# Fitting an antibody to the helices and strands of a TldD/PmbA protein

A surface that mixes charged side chains, hydrophobic patches and bare backbone poses an awkward chemical problem. A binder has to cover the greasy parts while offering partners to the polar groups it takes away from water. Here the surface belonged to a bacterial TldD/PmbA family protein, possibly a single domain of it, and the binder was an antibody Fv.

Target sequence: MTALARNKINSLVRILKNKSSVEFKHDELYYQVFESSEGGYAINVYSSDARDEDGELIYSNMIDGGLCSGSARDAVTFML

Starting binder: VH: QVQLVQSGAELKKPGSSVKVSCKASGYTFTSHGINWVKQAPGQGLEWIGRITPEIGEAHYNQDFKDKATLTVDKSTNTAYMELSSLRSEDTAVYYCARKIRPGGLDWGQGTLVTVSS VL: DIQMTQSPSTLSASVGDRVTITCKASENIYNRLSWYQQKPGKAPKLLIYGASNLQTGVPSRFSGSGSGTDFTLTISSLQPDDFATYYCGQAFTPSVTFGQGTKVEVK

The predicted pose of the binder on its target:
């Protein structure tokens, strides 16, 4: 297991905890992970990083998603 | 093209352990999570856990956390599941399956593990 | 964990019949539902993902519908190759769960 890959995940988890959301690219897919108003974390997965005029990822490009009641690390990793 | 090829059937005695292998080919091994699933004879599918090959970290079904250990070897593109302290109720076919996008599983051929005295 | 409940557990049908299998999730999983086919001695095979999207290579007589908690797999005209056990499954949450299965057998 590479230290670089683990360091990337550690950084994403830190951002999620500190900023309540994080976006990242993995295997040509675009992930958005954020604290849910219902508690826990929500995960949206997009086929493109295209954004609308308001700077939001385009809903019609969303191809997958999840919900995680566990840790921030679980939320970042379980859909990879 | 994409394949998950599992090791052969095992006949084990109670109290022993077994390590099942799952060799991946035809895709980037570190890009997809590897899940393990148990199917006891005549029964349904029960998820054991998942390993994230890029970082080697596993998450377990609570029912299997003291039974199964998941690992990967990135140099050989192989995932492993070790079952410890085997008992007769561990007799099952065990599958590895990769997460495919979006949201499905693509399965290996299965490994029969038989535990008998 | 999200529990998945399939019905019926066993279904007797003839070639040419329209077959409908249902799957109910204990919580809202939106459209994050997959269907699998399994024949004796073989691994499960993905049929449908995202509730309604047909996997490449799967015959068009298979279709999926539903969202939220209630989902349906339909085989429009049953063929001899379709006698098998069918499972629904979800990976919407970190714990993956499956329905108990529906065996489709010869009437």
């Amino acid at each position: 297991m590479t230290a670089l890959a683990r360091n990337k995940i550690n950084s994403l988890v830190r951002i999620l905890k500190n900023k309540s959301s994080v976006e990242f690219k993995h295997d040509e897919l675009y992930y958005q992970v954020f604290e849910s108003s219902e508690g826990g974390y929500a995960i949206n997965v997009y086929s493109s990083d295209a954004r609308d005029e308001d700077g939001e990822l385009i809903y019609s490009n969303m191809i997958d998603g999840g919900l995680c009641s566990g840790s921030a690390r679980d939320a970042v990793t379980f859909m990879l | 093209q994409v394949q998950l090829v599992q090791s052969g059937a095992e006949l084990k005695k109670p109290g022993s352990s077994v390590k099942v292998s799952c060799k991946a080919s035809g895709y980037t091994f570190t890009s997809h999570g590897i899940n393990w699933v148990k199917q006891a004879p005549g029964q349904g599918l029960e998820w054991i856990g998942r390993i994230t090959p890029e970082i080697g970290e596993a998450h377990y079904n609570q029912d299997f956390k003291d039974k199964a250990t998941l690992t990967v070897d990135k140099s050989t593109n192989t995932a492993y599941m070790e079952l410890s302290s085997l008992r007769s109720e561990d007799t099952a076919v065990y599958y590895c399956a990769r997460k495919i996008r979006p949201g499905g599983l693509d399965w290996g051929q299965g490994t029969l593990v038989t535990v008998s005295s | 964990d999200i529990q998945m409940t399939q019905s019926p557990s066993t279904l007797s049908a003839s070639v040419g019949d329209r077959v409908t299998i249902t799957c109910k999730a204990s919580e809202n999983i939106y459209n994050r539902l997959s269907w699998y086919q399994q024949k004796p001695g073989k691994a499960p095979k993905l049929l449908i993902y995202g509730a309604s999207n047909l996997q490449t290579g799967v015959p068009s007589r298979f279709s999926g519908s539903g969202s939220g908690t209630d989902f349906t797999l339909t085989i429009s005209s049953l063929q001899p190759d379709d006698f098998a056990t069918y499972y629904c499954g979800q990976a919407f949450t970190p714990s993956v769960t499956f329905g108990q299965g529906t065996k489709v057998e010869v009437k």

All structures and binding changes below were computed, and none was checked by experiment. H: and L: mark the binder's heavy and light chains, each numbered sequentially rather than by an antibody scheme, and unprefixed residues belong to the target. Each variant was built on the running best and compared with it.

## The heavy-chain loops

Once H:T52F + H:G56K + L:T93R were introduced, the antibody became a weaker predicted binder. The original residues had only grazed the target. In the variant the antibody sat differently, with H:F52 against the stretch from M62 to G65, L:R93 hydrogen-bonded to the S47 backbone, and H:K56 without a steady partner. The added bulk may have disfavored the original placement, though no single swap could be blamed.

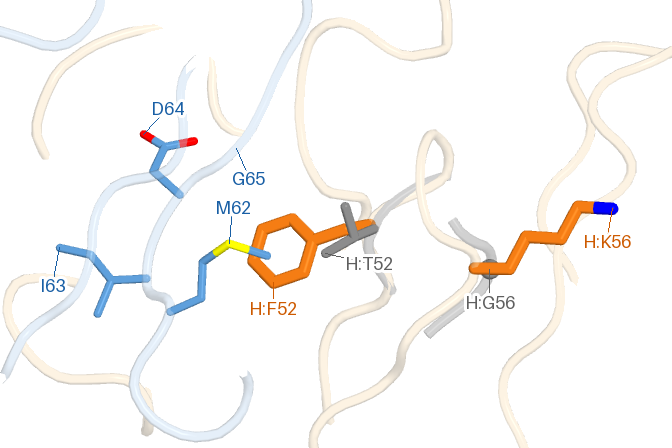
H:T52F and H:G56K near target M62 to G65, with the old binder laid onto the new pose, old side chains in gray, new ones in orange and target residues in blue. These views use one predicted model apiece and draw its polar contacts as dashes; some don't hold up in repeat predictions, and the text doesn't count them.

The H:E57R + H:P102Y variant showed greatly reduced predicted binding and could not be placed reliably. H:E57 had formed a salt bridge with R73, and H:P102 had rested on I63. An arginine facing R73 would replace attraction with repulsion, but the bulky tyrosine could also have contributed.

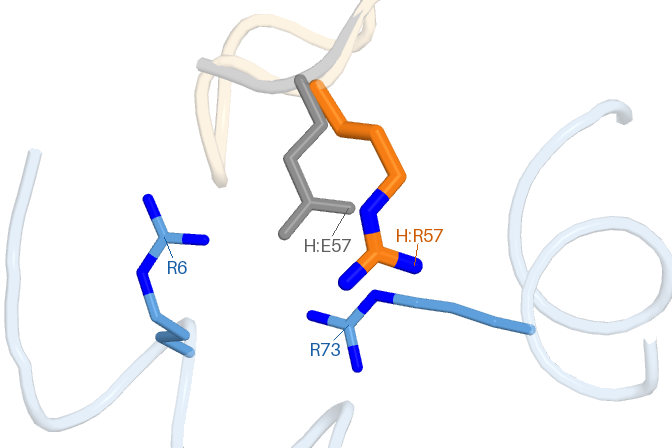
H:E57R near target R6 and R73, with the variant laid onto the earlier design's pose.

## CDR-L3 and the target strand

With H:I55T + L:F92Y + L:P94Y, predicted binding weakened sharply, and no dependable pose emerged. H:I55 had covered M1, A5, R6 and I9, while L:F92 had lain along G65 to L67 and L:P94 against C68 and F78. Each swap added a hydroxyl at a packing contact, a plausible cost when buried, but their effects were not separable.

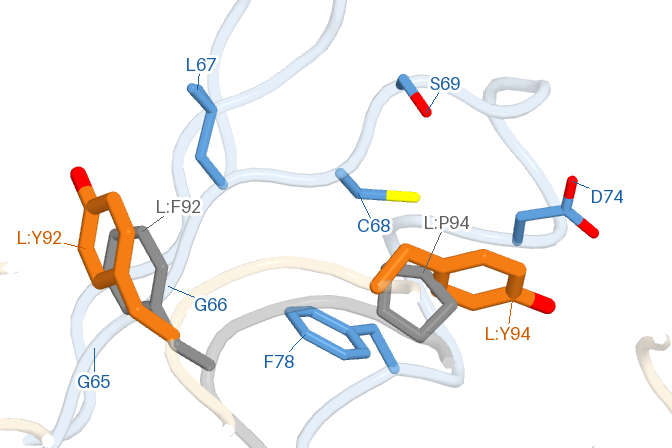
L:F92Y and L:P94Y beside target G65 to S69, D74 and F78.

Once L:A91W was introduced, the antibody became a far weaker predicted binder with no clear placement. The alanine had only brushed F78. Tryptophan may have crowded the neighboring loops, so a sparse contact need not mean spare room.

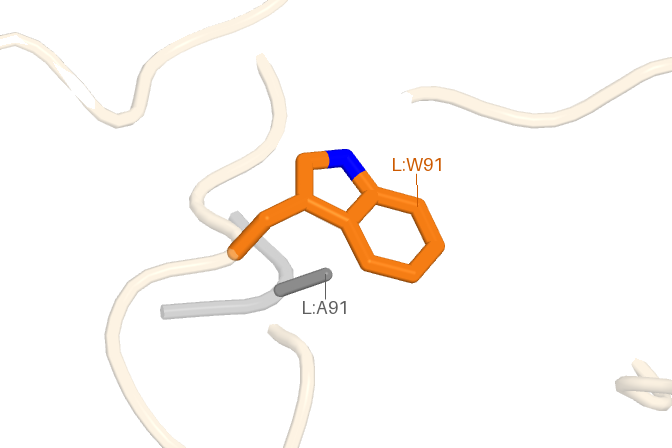
L:A91W, with no target residue close enough to be drawn.

The L:F92M variant showed improved predicted binding and became the running best. Methionine kept the packing on G65, G66 and L67 and the backbone hydrogen bond with L67. Elsewhere, H:I55 reached T77, H:K99 bonded to the M79 backbone and H:R101 paired with D64, while H:G33 lost its backbone bond to L80. A flexible side chain may have settled over the glycines more easily than a rigid ring, although the local contacts alone did not explain the gain.

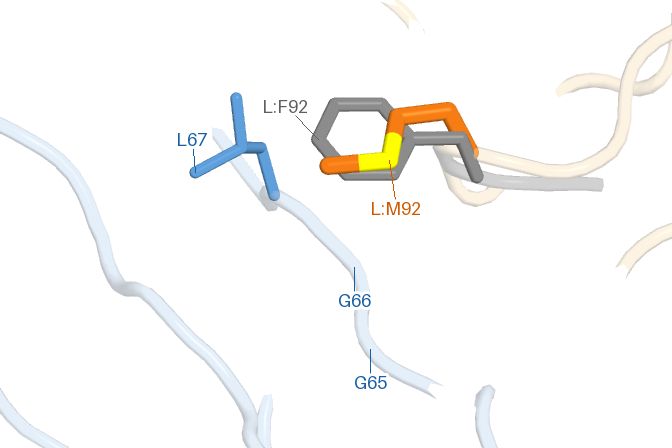
L:F92M against target G65, G66 and L67.

## Around D64, R73 and the target's C-terminus

With H:P102L, predicted binding weakened. The proline, which by then packed on D64, gave way to a leucine whose backbone hydrogen-bonded to that residue. However, H:I55 left I9, H:R101 left L29, and H:K99 lost its bond to M79. Proline's rigidity may have been holding CDR-H3 in a useful shape.

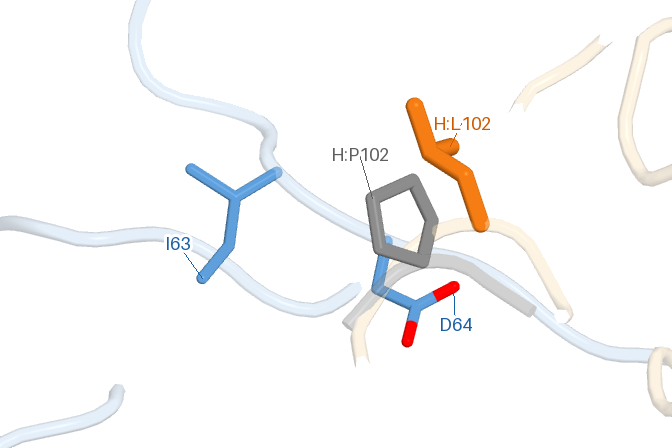
H:P102L beside target I63 and D64.

Once H:G33Y was introduced, the antibody became a much weaker predicted binder. The glycine had sat just within reach of L80, whereas the tyrosine packed on G66 and L67 in a different pose. The ring was probably too large for the original arrangement.

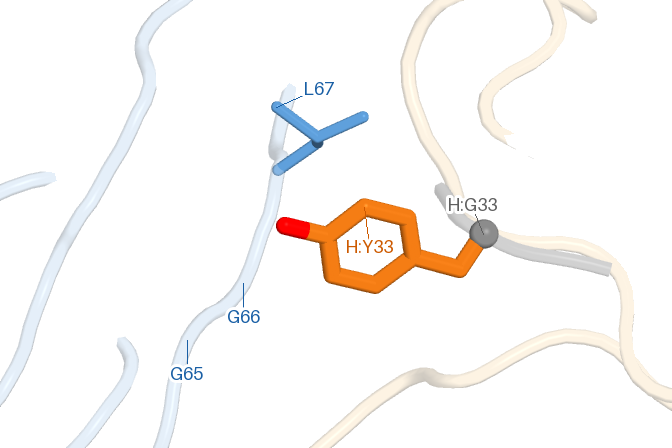
H:G33Y near target G65, G66 and L67, with the old binder laid onto the new pose.

The H:T30R + H:E57W variant showed greatly reduced predicted binding. H:R30 turned a glancing contact with D27 into a salt bridge, but H:W57 merely packed on R73, where glutamate had paired with its charge. The pose shifted, costing H:S31 its packing on D27, H:K99 its bond to M79 and H:R101 its contact with L29. The new ion pair apparently could not offset these losses.

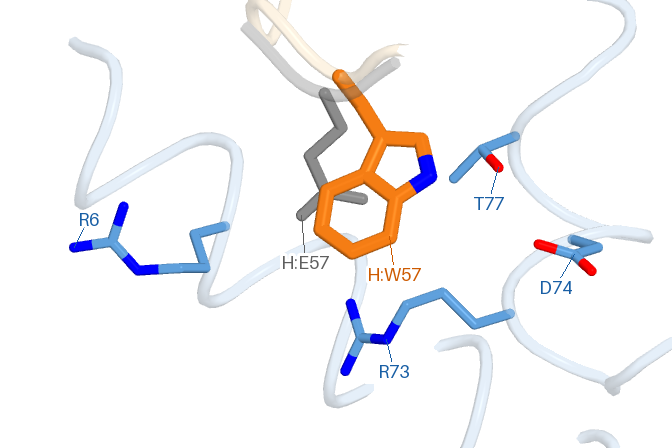
H:E57W among target R6, R73, D74 and T77.

With H:R50H + H:T52K + L:P94T, predicted binding fell steeply, leaving no trustworthy pose. H:R50 had packed on F78, H:T52 on L80, and L:P94 on C68 and F78. Disturbing both chains' hold on this hydrophobic patch, while bringing a lysine charge toward it, may have been too much at once.

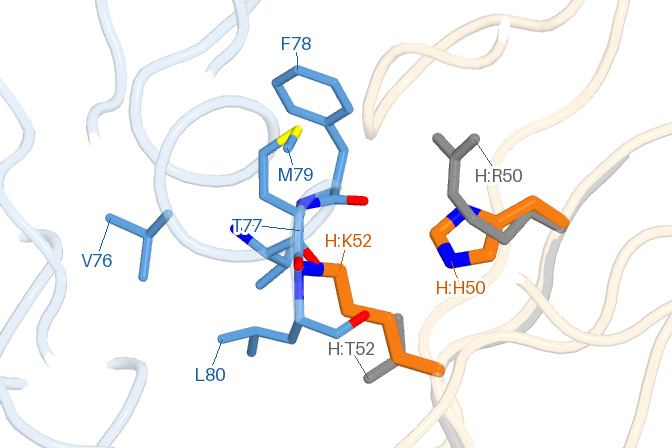
H:T52K and H:R50H near target V76 to L80, with the variant laid onto the earlier design's pose.

Once H:P102A + H:G103R + L:R32Y were introduced, the antibody became a weaker predicted binder. L:Y32 still packed on D64 and G65 but could not keep arginine's salt bridge to D64, which H:R103 now supplied from a previously marginal position. H:A102 made only faint contact where proline had packed, and H:R101 lost hydrogen bonds to Y31 and the M79 backbone. Moving the charge while reshaping the loop seemed a poor trade.

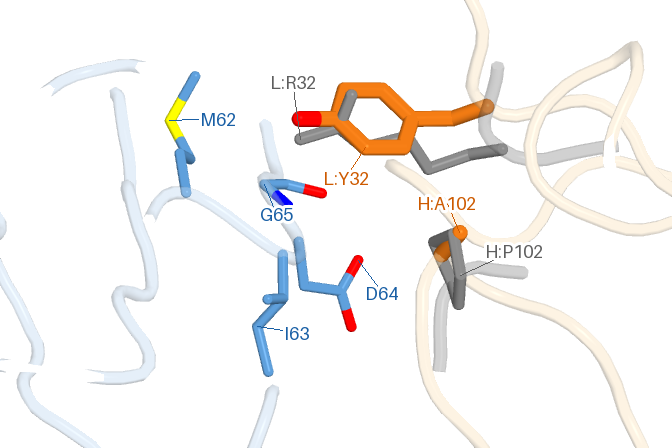
L:R32Y and H:P102A beside target M62 to G65.

The H:E57D + H:K99L variant showed much lower predicted binding. Aspartate kept the R73 salt bridge and added one to R6. Leucine, however, could not replace lysine's hydrogen bond to the M79 backbone and found no lasting contact, while H:S31 lost its packing on D27. This made H:K99L the likelier culprit, though it was not tested alone.

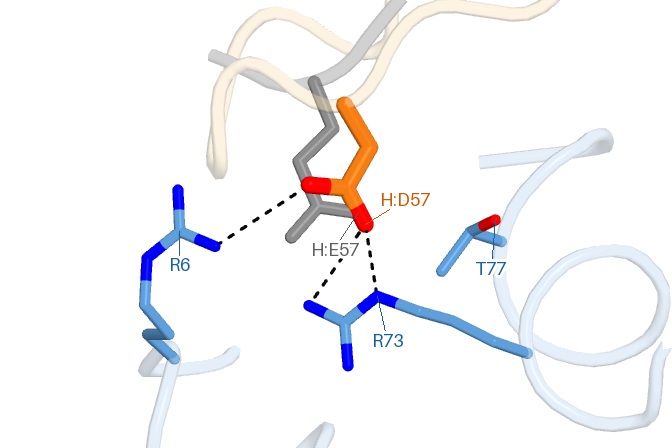
H:E57D near target R6, R73 and T77.

## The F78 patch and neighboring backbone

With L:P94F, predicted binding weakened greatly. The new ring still touched F78 but exchanged C68 for D74, while H:T52 left L80 and H:I55 left I9. Compact, rigid proline probably fitted better than a large hydrophobe lying against an acid.

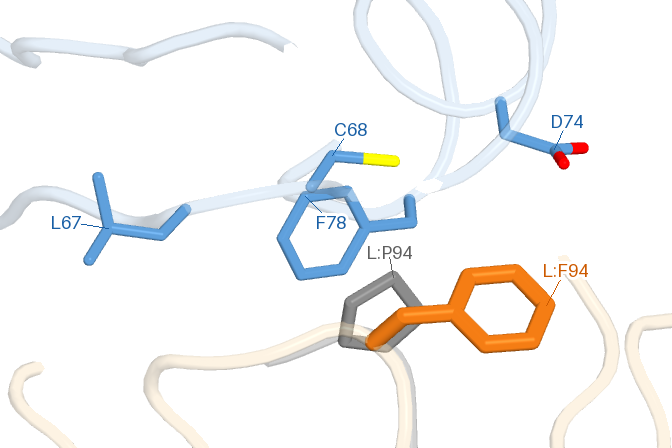
L:P94F among target L67, C68, D74 and F78.

Once H:G33N + H:K99R were introduced, the antibody became a tighter predicted binder, and both swaps joined the running best. Where glycine had hardly made contact, H:N33 hydrogen-bonded to the backbone of T77, F78 and L80 and packed on L80. H:R99 kept the M79 backbone bond, packed on that residue and paired with D64. Salt bridges also appeared from H:R50 to D74 and H:R101 to D27, although H:T52 left L80 and H:I55 left T77. Both new side chains were good donors for exposed carbonyls, which may explain their joint benefit.

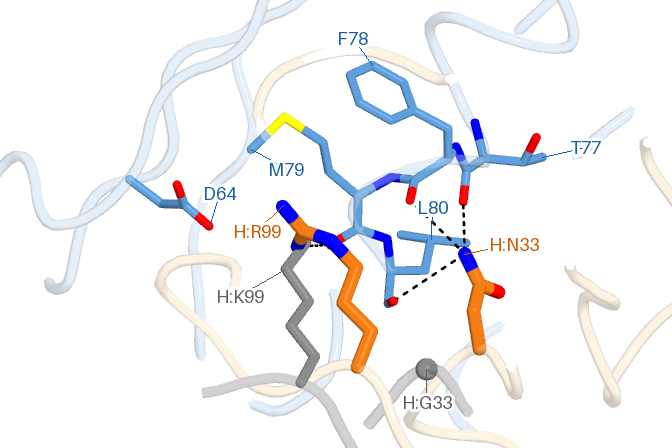
H:K99R and H:G33N beside target D64 and T77 to L80.

The H:N33E + H:P102E + L:Y30G variant showed drastically reduced predicted binding and no reliable placement. Glutamate at H:33 could not donate side-chain hydrogen bonds as asparagine had, and at H:102 it would put a negative charge beside D64. L:Y30 had only skimmed L67, so the acids were the more obvious suspects.

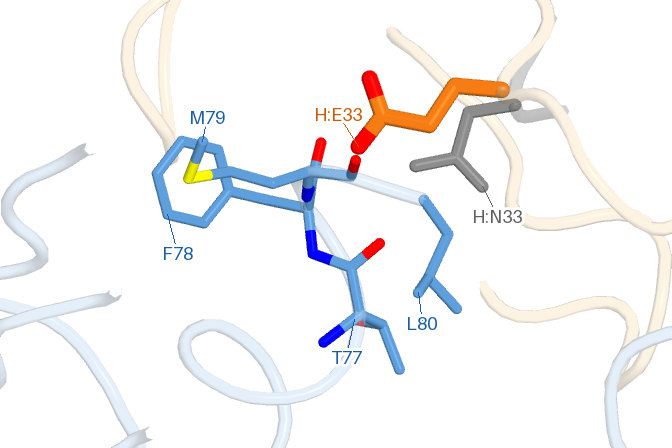
H:N33E near target T77 to L80, with the variant laid onto the earlier design's pose.

With H:R50Y + H:E54D + H:I100R, predicted binding improved, and all three swaps were kept. H:Y50 stayed on F78 and traded the D74 salt bridge for a hydrogen bond to T77. H:D54 kept A5 but lost L4, and H:R100 just reached D64, where isoleucine had lacked any steady contact. H:I55 gained packing on A5, while H:E57 lost packing on R73. H:R99 moved its backbone bond from M79 to F78 and gave up its D64 salt bridge. Tyrosine's ring and hydroxyl plausibly suited F78 and T77, but the credit belonged to the combination.

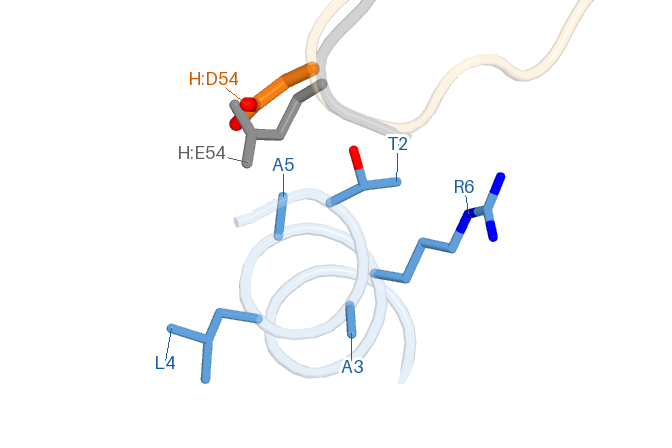
H:E54D beside target T2 to R6.

## The whole interface

This last variant was the overall best, carrying L:F92M + H:G33N + H:K99R + H:R50Y + H:E54D + H:I100R. Its interface was modelled with confidence, and its predicted binding was far better than that of the starting antibody.

Final binder: VH: QVQLVQSGAELKKPGSSVKVSCKASGYTFTSHNINWVKQAPGQGLEWIGYITPDIGEAHYNQDFKDKATLTVDKSTNTAYMELSSLRSEDTAVYYCARRRRPGGLDWGQGTLVTVSS VL: DIQMTQSPSTLSASVGDRVTITCKASENIYNRLSWYQQKPGKAPKLLIYGASNLQTGVPSRFSGSGSGTDFTLTISSLQPDDFATYYCGQAMTPSVTFGQGTKVEVK

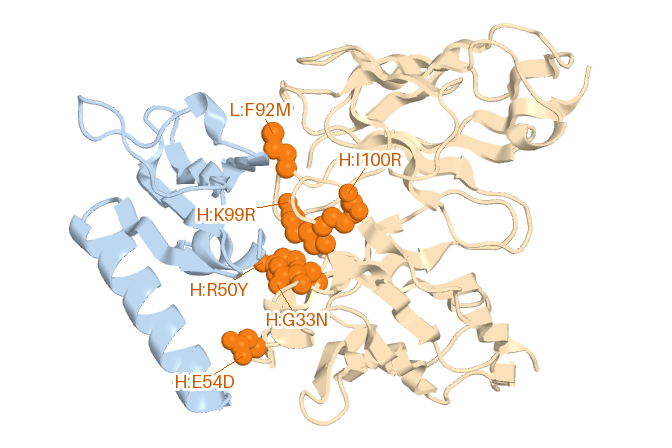
The final complex, with the target in pale blue, the binder in pale orange and side chains that differ from the start as orange spheres.

The predictions favored hydrogen-bond donors facing the backbone from T77 to L80, supplied jointly by a compact amide at H:33 and arginine at H:99. They favored flexible methionine at L:92 over G66 and L67, and proline at L:94 against C68 and F78. The best model also covered F78 with H:Y50, and A5, R6 and I9 with the hydrophobic H:I55. Its charges were complementary, with H:E57 facing R73, L:R32 facing D64 and H:R101 facing D27, beside a rigid H:P102.

The clearest things to avoid, according to the single swaps, were large aromatics at H:33, L:91 and L:94 and leucine in place of H:P102. Combined swaps argued more tentatively against like charges near R73 or D64 and against removing the donor at H:99. Throughout, the predictions gave little reward to a new contact that came at the expense of the surrounding fit.